# Working out what a minibinder needs against 7,8-dihydroneopterin aldolase

Target, 7,8-dihydroneopterin aldolase: MFHTQSDVVFIKGLKVEAVIGVFDWERAITQPLLIDIALETDISRAAVSDDVSDALSYKEVCDDVSVWCQAIQAKLLEHLAGQISDKLFAKYDCQKITLSIAKPTAIAQADAVGVQITRYAPASTNEPATKDVTKEVNDSQADDA

Starting binder, the first template: SIEEAILRLMRRGRVSAPELIELIEEFLRFLREDESDNEASIRNLEALLEHIKQNPDEDRGRDILYFIYNIFKYKGYFEEFARQQ

The predicted pose of the binder on its target:
């Protein structure tokens, strides 16, 4: 029953001041970014043990993402989002990441503009058995939004 | 108000480097007299001021003014300045 993989550790509205943008004047300053992160991970061990050492630390995720945003100094939000996603998969045990990075100060007519990506952890090769090669899952409807 | 004055400058279509410099220097005076939580904004305005002085012919003055307006509105600085009047 607790083997479903829909549980999420999430962060909403992480505020980071970072260099972002292509124009020369943007390279000289920092801009506020609003970051939402959802990491699909198995929380069942922490749910049973009530031991903080068994939980994925959202504090640690916030600190890491803040440092990475500031170090990367990306030109494009798309590049920043991909880099952050890759680093999260490298450090944290999660199956799926939904990541939004928004600029609240870019467009006066909007509260924010940004990108949202969904990424899946690299698949492990399952070795055993004969496989049904006619069975193929292709969820093209889950493309970008 | 200061917010209304900036909006009028934005509507002109162009803003000169001297106008931007004067505006940024005025905002720096206000922010430096205020408390913490504005250190990043002070550093940004100082860096922006230096950029504009080094690039007076750059055709980005309207974009920079737009950013300043948006960041100040986002940070609540227009409301803070009004309270200090």
């Amino acid at each position: 029953m607790f083997h479903t993989q829909s549980d999420v550790v999430f962060i909403k509205g992480l505020k980071v001041e970072a260099v972002i943008g292509v124009f020369d004047w943007e390279r000289a300053i920092t801009q506020p970014l609003l970051i939402d992160i959802a990491l699909e991970t198995d929380i069942s061990r922490a749910a049973v043990s009530d031991d903080v050492s068994d939980a994925l630390s959202y504090k640690e995720v916030c600190d890491d993402v803040s440092v990475w945003c500031q170090a990367i100094q990306a030109k494009l939000l798309e590049h920043l989002a991909g880099q952050i996603s890759d680093k999260l998969f490298a450090k944290y045990d999660c199956q799926k990441i939904t990541l939004s990075i928004a600029k609240p100060t870019a467009i006066a007519q909007a509260d924010a503009v940004g990108v949202q990506i969904t990424r899946y952890a690299p698949a492990s090769t399952n070795e055993p058995a004969t496989k049904d090669v006619t069975k193929e899952v292709n969820d093209s409807q889950a493309d970008d939004a | 108000s200061i917010e209304e004055a900036i909006l009028r400058l934005m509507r002109r279509g162009r803003v000169s480097a001297p106008e931007l410099i004067e505006l940024i220097e005025e905002f720096l005076r206000f922010l430096r007299e205020d408390e913490s939580d504005n250190e990043a904004s002070i550093r940004n305005l100082e860096a922006l001021l230096e950029h504009i002085k080094q690039n007076p012919d750059e055709d980005r003055g309207r974009d920079i003014l737009y950013f300043i307006y948006n960041i100040f509105k986002y940070k609540g600085y227009f409301e803070e300045f009004a309270r200090q009047q």

Every structure and binding effect described here is computed from predicted structures; none of it has been measured.

## Trial 1: positions 44, 74 and 75

This candidate combines three swaps on the binder: N to D at position 44, Y to D at position 74 and K to Q at position 75. Its predicted binding to the target is far weaker than the template's, so the template stays. On helix 3, N44 hydrogen-bonds to target T30, both to its backbone and to its side chain, and D44 loses the backbone bond. On helix 4, Y74 lies against target P32, P104 and T105, while D74 touches nothing steadily. K75 gives up its salt bridge with target E17 on becoming Q. A small charged side chain probably can't replace the broad contact of a tyrosine ring, but the three effects can't be separated.

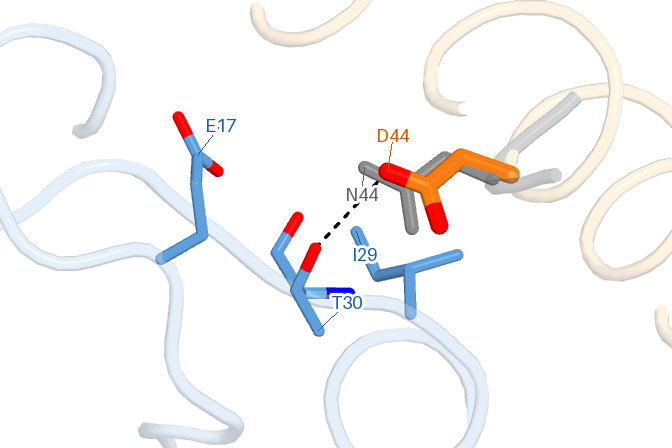
Close-up of N to D at position 44, old side chain gray and new one orange, with target residues E17, I29 and T30 in blue. These views use one predicted model apiece and draw its polar contacts as dashes; the text follows the consensus of the predictions, so the two can differ.

## Trial 2: position 60

The swap is R to K at position 60, in a binder loop. Scoring it suggests essentially unchanged binding to the target, and the template stays. R60 rests against target F23 and W25, and K60 is modelled against the same pair. Both side chains are long and positively charged, which probably explains why little changes.

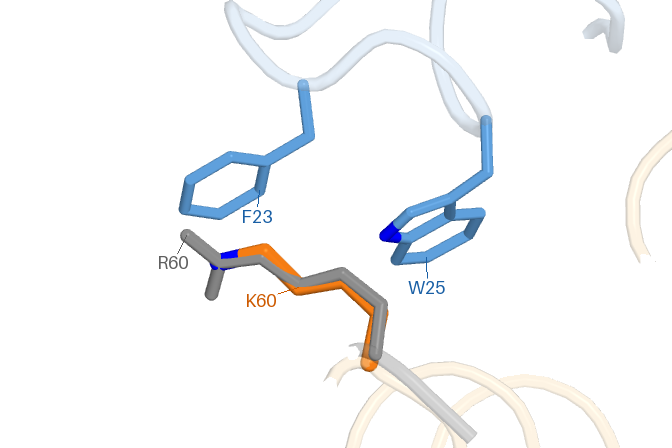
Close-up of R to K at position 60, with target residues F23 and W25.

## Trial 3: position 67

Here the swap is F to Y at position 67, on helix 4. It likely leaves complex formation about where it was, and the template is kept. F67 contacts target W25, I29 and Q31. Y67 holds on to W25 and I29 but loses Q31. The aromatic ring is still there, which may be why the lost contact costs so little in the prediction.

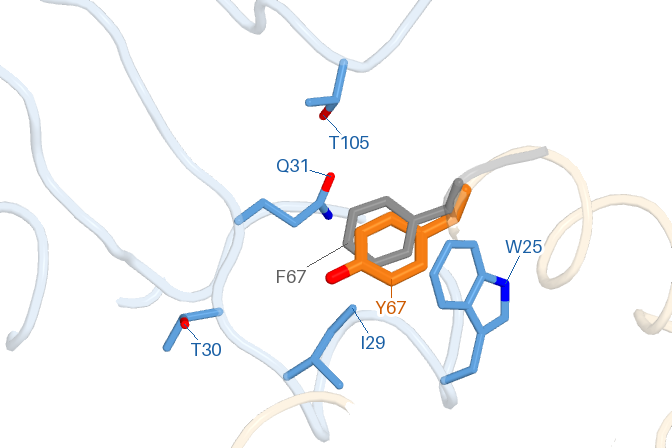
Close-up of F to Y at position 67, with target residues W25, I29, T30, Q31 and T105.

## Trial 4: positions 3, 30 and 66

Three swaps come together: E to R at position 3, F to L at position 30 and Y to S at position 66. This candidate may well bind the target more tightly than the template, so all three are carried forward. Positions 3 and 30, on helices 1 and 2, have no steady target contact before or after. On helix 4, Y66 hydrogen-bonds to the backbone of target A108 and lies against that residue; S66 only grazes A106 and A108. Elsewhere, binder H51 gains target A28 and F67 gains T105. The contacts don't show which swap deserves the credit.

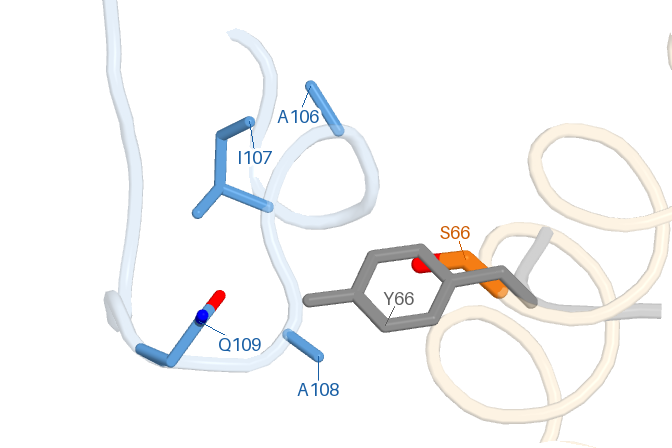
Close-up of Y to S at position 66, with target residues A106, I107, A108 and Q109.

## Trial 5: positions 60, 64 and 67

The swaps are R to E at position 60, I to T at position 64 and F to M at position 67. Under this trio, the predicted affinity of the binder moves sharply downward, and the template stays. E60 loses target F23 but keeps W25. T64 has only slight contact with W25, where I64 sat firmly against it. M67 keeps W25 and Q31 but drops I29 and T105, and the unchanged L48 also loses W25. Putting a negative charge at position 60, in the neighborhood of target D24, is one plausible cost, though the trial can't isolate it.

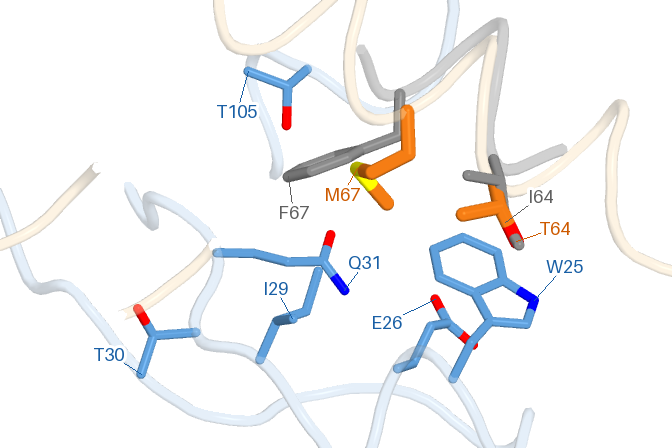
Close-up of F to M at position 67 and I to T at position 64, with target residues W25, E26, I29, T30, Q31 and T105.

## Trial 6: positions 48, 60 and 64

This candidate carries L to W at position 48, R to W at position 60 and I to M at position 64. Its predicted binding is far weaker than the template's, so nothing is adopted. On helix 3, L48 touches target W25 and I29; W48 keeps only I29. W60 loses F23 and has just a light contact with W25, while M64 stays against W25. Large aromatic side chains may simply be too bulky for this area, but the blame is shared among three swaps.

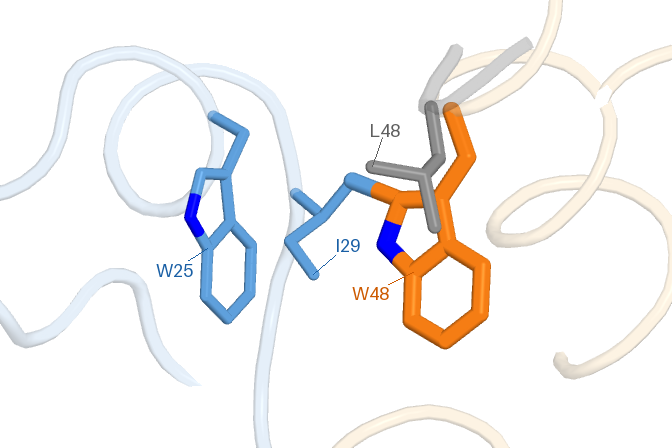
Close-up of L to W at position 48, with target residues W25 and I29.

## Trial 7: position 58

The swap is E to S at position 58, in the same loop as R60. Scoring it suggests about the same binding to the target, and the template is unchanged. E58 sits near target D24, a residue of like charge, and S58 makes no steady contact. Removing a negative charge beside another might be expected to help, but here the repulsion seems to cost little.

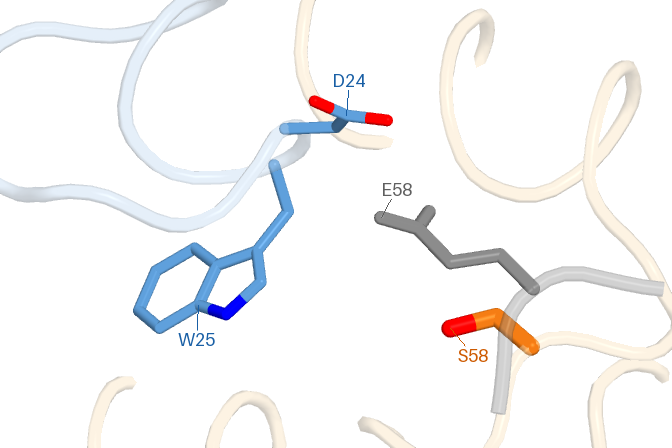
Close-up of E to S at position 58, with target residues D24 and W25.

## Trial 8: position 44

N to S at position 44 likely leaves complex formation roughly unaffected, so the template stays. S44 keeps the hydrogen bond to the backbone of target T30 but loses the bond to its side chain and the contact with I29. Binder K75 also loses its salt bridge with target E17. In exchange, A40 reaches E17, Y69 reaches A108, and K73 hydrogen-bonds to the backbone of A108. The retained T30 backbone bond and these new contacts may offset the losses.

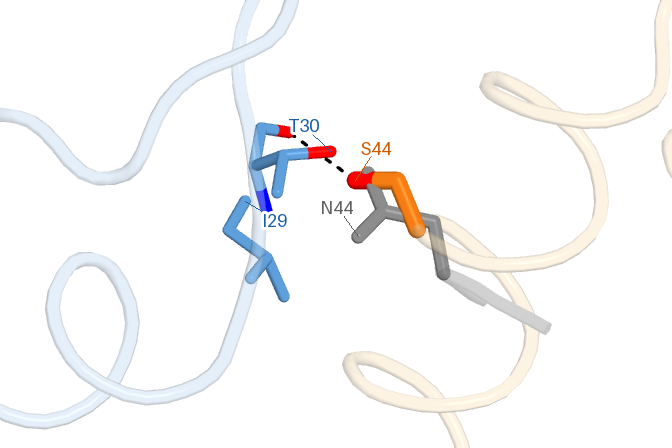
Close-up of N to S at position 44, with target residues I29 and T30.

## Trial 9: position 67

Taken alone, F to H at position 67 may well bind the target more tightly than the template, and it becomes part of the new one. H67 keeps target W25, I29 and Q31 but gives up T105. Binder H51 lets go of A28, while K73 now hydrogen-bonds to the backbone of A108. A smaller, more polar aromatic ring may suit a patch that mixes W25 with the polar Q31. That is only a partial explanation, since Y67, also aromatic and polar, brought no gain on the earlier template.

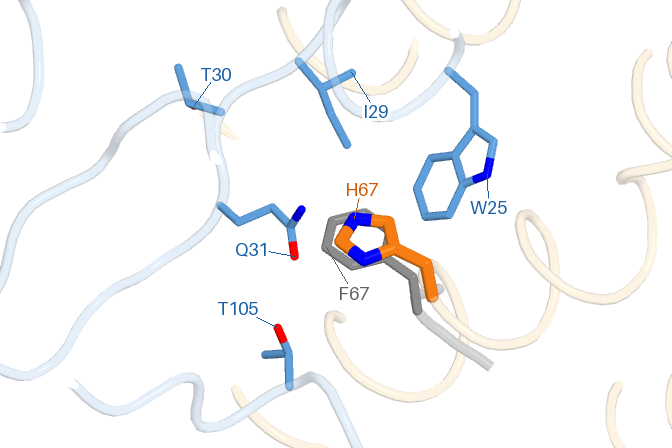
Close-up of F to H at position 67, with target residues W25, I29, T30, Q31 and T105.

## Trial 10: positions 48, 58 and 74

The swaps are L to I at position 48, E to Y at position 58 and Y to F at position 74. Under them, the predicted affinity drops steeply, and the template stays. I48 keeps target I29 but loses W25. Y58 gains contact and a hydrogen bond with W25, F74 keeps all of Y74's contacts, and A47 picks up A28, while R60 loses W25. The new W25 contact at position 58 may come at the expense of the binder residues already there, though no single swap can be blamed.

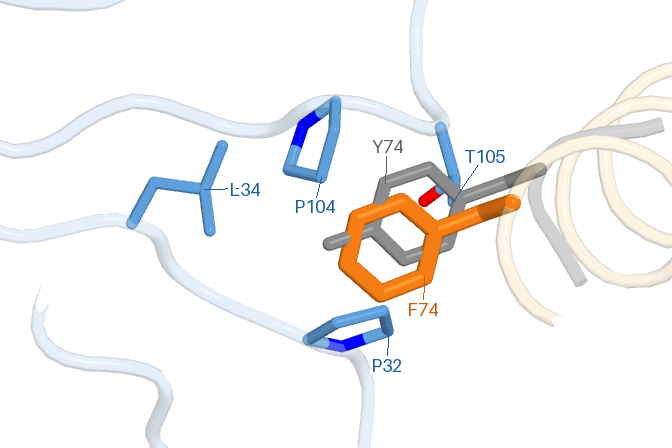
Close-up of Y to F at position 74, with target residues P32, L34, P104 and T105.

## Trial 11: positions 47, 63 and 73

This candidate joins A to K at position 47, D to R at position 63 and K to F at position 73. It is predicted to bind far more weakly than the template, which is kept. K47 has the same slight contact with target A28 and I29 as A47 did. R63 gains F23 and a firmer hold on W25. F73 loses the hydrogen bond from K73 to the backbone of A108, which a phenylalanine side chain cannot make. That loss may matter, but the trial doesn't prove it.

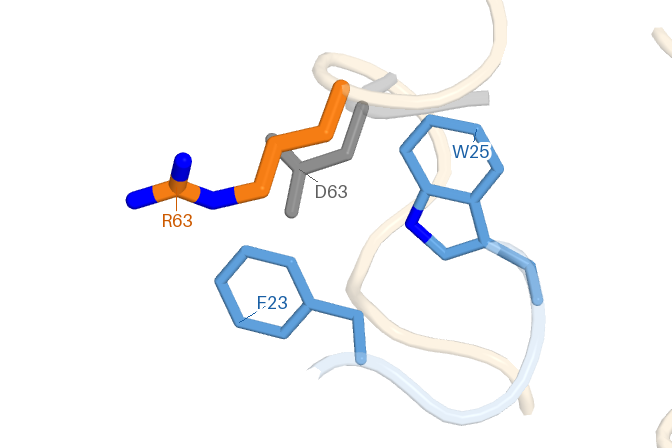
Close-up of D to R at position 63, with target residues F23 and W25.

## Trial 12: position 71

Scoring I to V at position 71, on helix 4, suggests much the same binding to the target, and the template stays. I71 touches target P32 and T105; V71 keeps only T105. Valine is slightly smaller but just as greasy, so the modest loss of contact is probably tolerable.

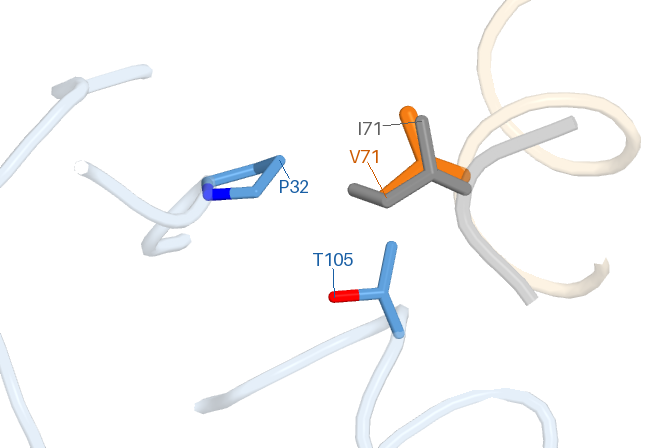
Close-up of I to V at position 71, with target residues P32 and T105.

## Trial 13: positions 40, 51 and 60

The swaps are A to Q at position 40, H to L at position 51 and R to K at position 60. Together they likely leave complex formation about level, so none is adopted. Q40 gains target E17 and T30, with a hydrogen bond to T30. L51 keeps W25 but loses D24, while K60 trades F23 and W25 for a salt bridge with D24. The gains and losses may roughly cancel.

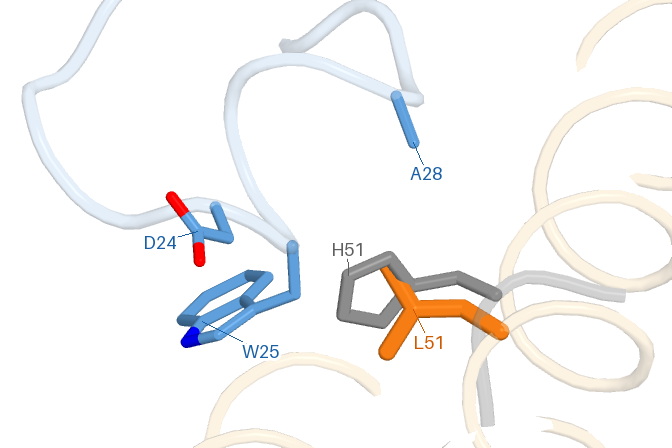
Close-up of H to L at position 51, with target residues D24, W25 and A28.

## Trial 14: positions 48, 58 and 69

With L to F at position 48, E to M at position 58 and Y to F at position 69, this candidate may well bind the target much less tightly than the template, which stays. F48 still touches target W25 and I29. Neither M58 nor F69 has a steady contact. The listed contacts therefore don't explain so large a predicted drop.

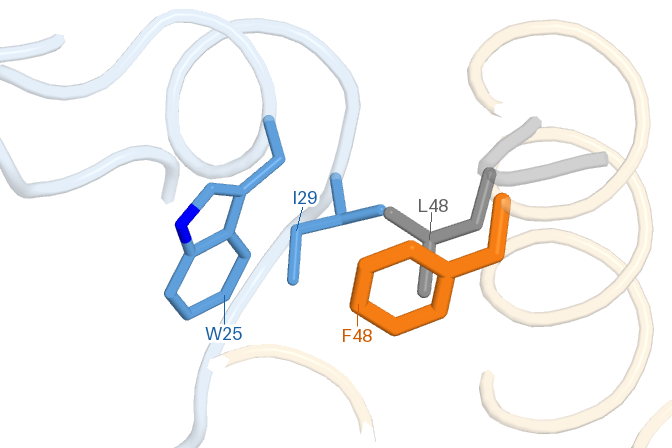
Close-up of L to F at position 48, with target residues W25 and I29.

## Trial 15: positions 48, 60 and 74

Under L to F at position 48, R to K at position 60 and Y to R at position 74, the predicted affinity falls heavily, and the template is retained. The model can't place this binder reliably on the target, so its new contacts can't be read. R74 does replace an aromatic ring with a charged chain beside target P32 and P104, a plausible but unisolated problem.

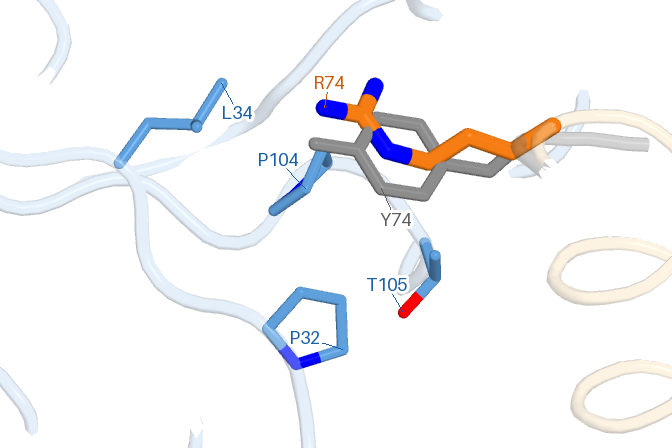
Close-up of Y to R at position 74, with target residues P32, L34, P104 and T105.

## Trial 16: position 74

The swap is Y to V at position 74, and its predicted binding to the target is weaker than the template's, which stays. V74 loses target P32 and only skims P104 and T105. N44 also loses I29, and N70 loses A108, while H51 gains A28 and Y69 gains A108. Valine is probably too small to cover the surface the tyrosine ring covers.

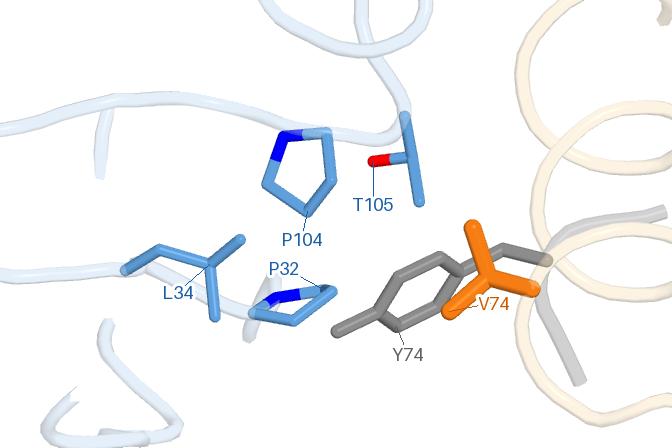
Close-up of Y to V at position 74, with target residues P32, L34, P104 and T105.

## Trial 17: positions 60, 64 and 69

Scoring R to K at position 60, I to H at position 64 and Y to L at position 69 together suggests much poorer binding to the target, so the template holds. Again there is no reliable placement from which to read contacts. In the template, I64 sits against target W25 and Y69 has no steady contact. Swapping a greasy side chain for a more polar one at position 64 may hurt, but that remains a guess.

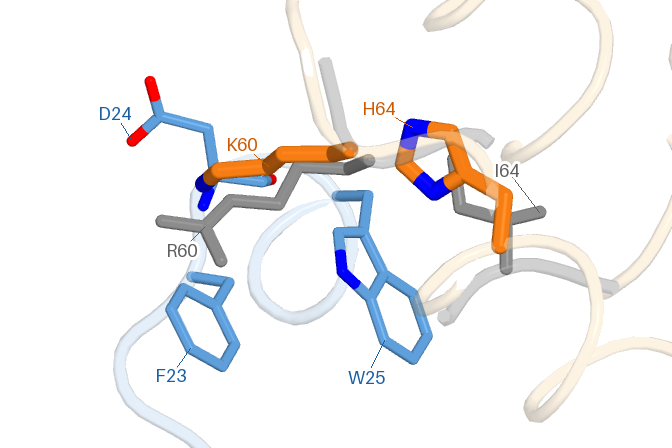
Close-up of R to K at position 60 and I to H at position 64, laid onto the earlier design's pose, with target residues F23, D24 and W25.

## Trial 18: position 48

L to F at position 48, on its own, likely disfavors complex formation strongly, and the template stays. F48 touches the same target residues as L48, W25 and I29, so the contacts don't account for the drop. The larger, rigid ring may fit poorly in the space leucine fills. This swap alone could explain much of the predicted loss in trials 14 and 15.

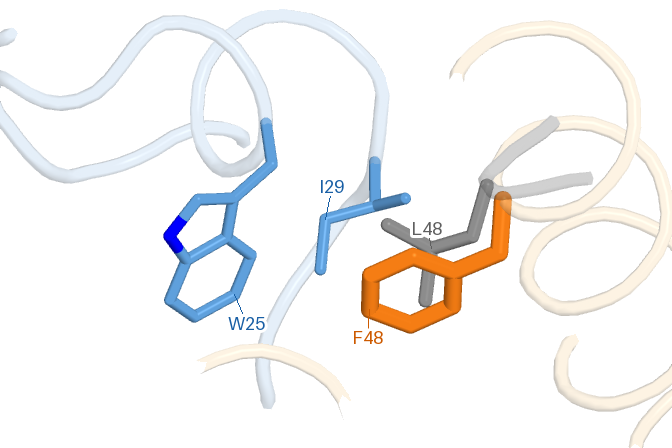
Close-up of L to F at position 48, with target residues W25 and I29.

## The best design and what this target wants

The best design is the template set in trial 9: the starting binder with R3, L30, S66 and H67. It is predicted to bind better than the start.

Final sequence: SIREAILRLMRRGRVSAPELIELIEEFLRLLREDESDNEASIRNLEALLEHIKQNPDEDRGRDILSHIYNIFKYKGYFEEFARQQ

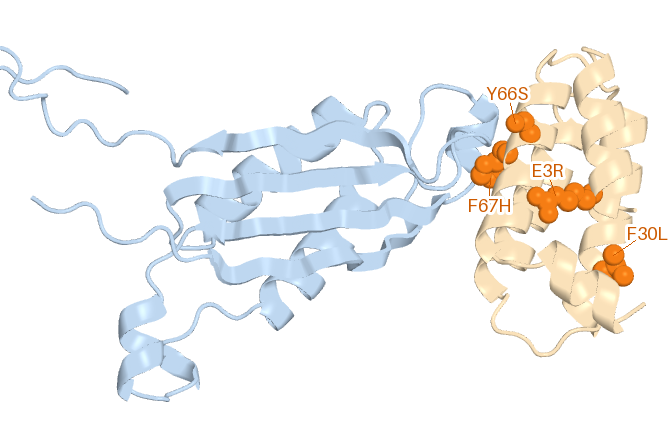
The whole final complex, target pale blue and binder pale orange, with the side chains that differ from the start as orange spheres.

The predictions favor a binder that surrounds target W25 and I29 with well-fitted side chains. Keep leucine at position 48: phenylalanine alone is predicted to be very costly, and tryptophan and isoleucine appear only in poor combinations. An aromatic side chain suits position 67, with histidine the best of those tried.

At position 74, keep tyrosine against P32, P104 and T105. Valine alone is predicted to be worse, and aspartate, arginine and phenylalanine all sit in much weaker combinations, so the case against those three is less certain. Position 71 needs only a modest greasy side chain.

Position 44 wants a small polar residue that can hydrogen-bond to the backbone of T30; asparagine and serine come out about equal. At position 60, lysine matches arginine when tested alone, while glutamate and tryptophan appear only in failing groups. A greasy side chain at position 64 looks sensible, but it was never tested alone.

Finally, be wary of judging a swap by contacts alone. Phenylalanine at position 48 keeps its neighbors and is still predicted to do badly, while histidine at position 67 gives one up and is predicted to do better.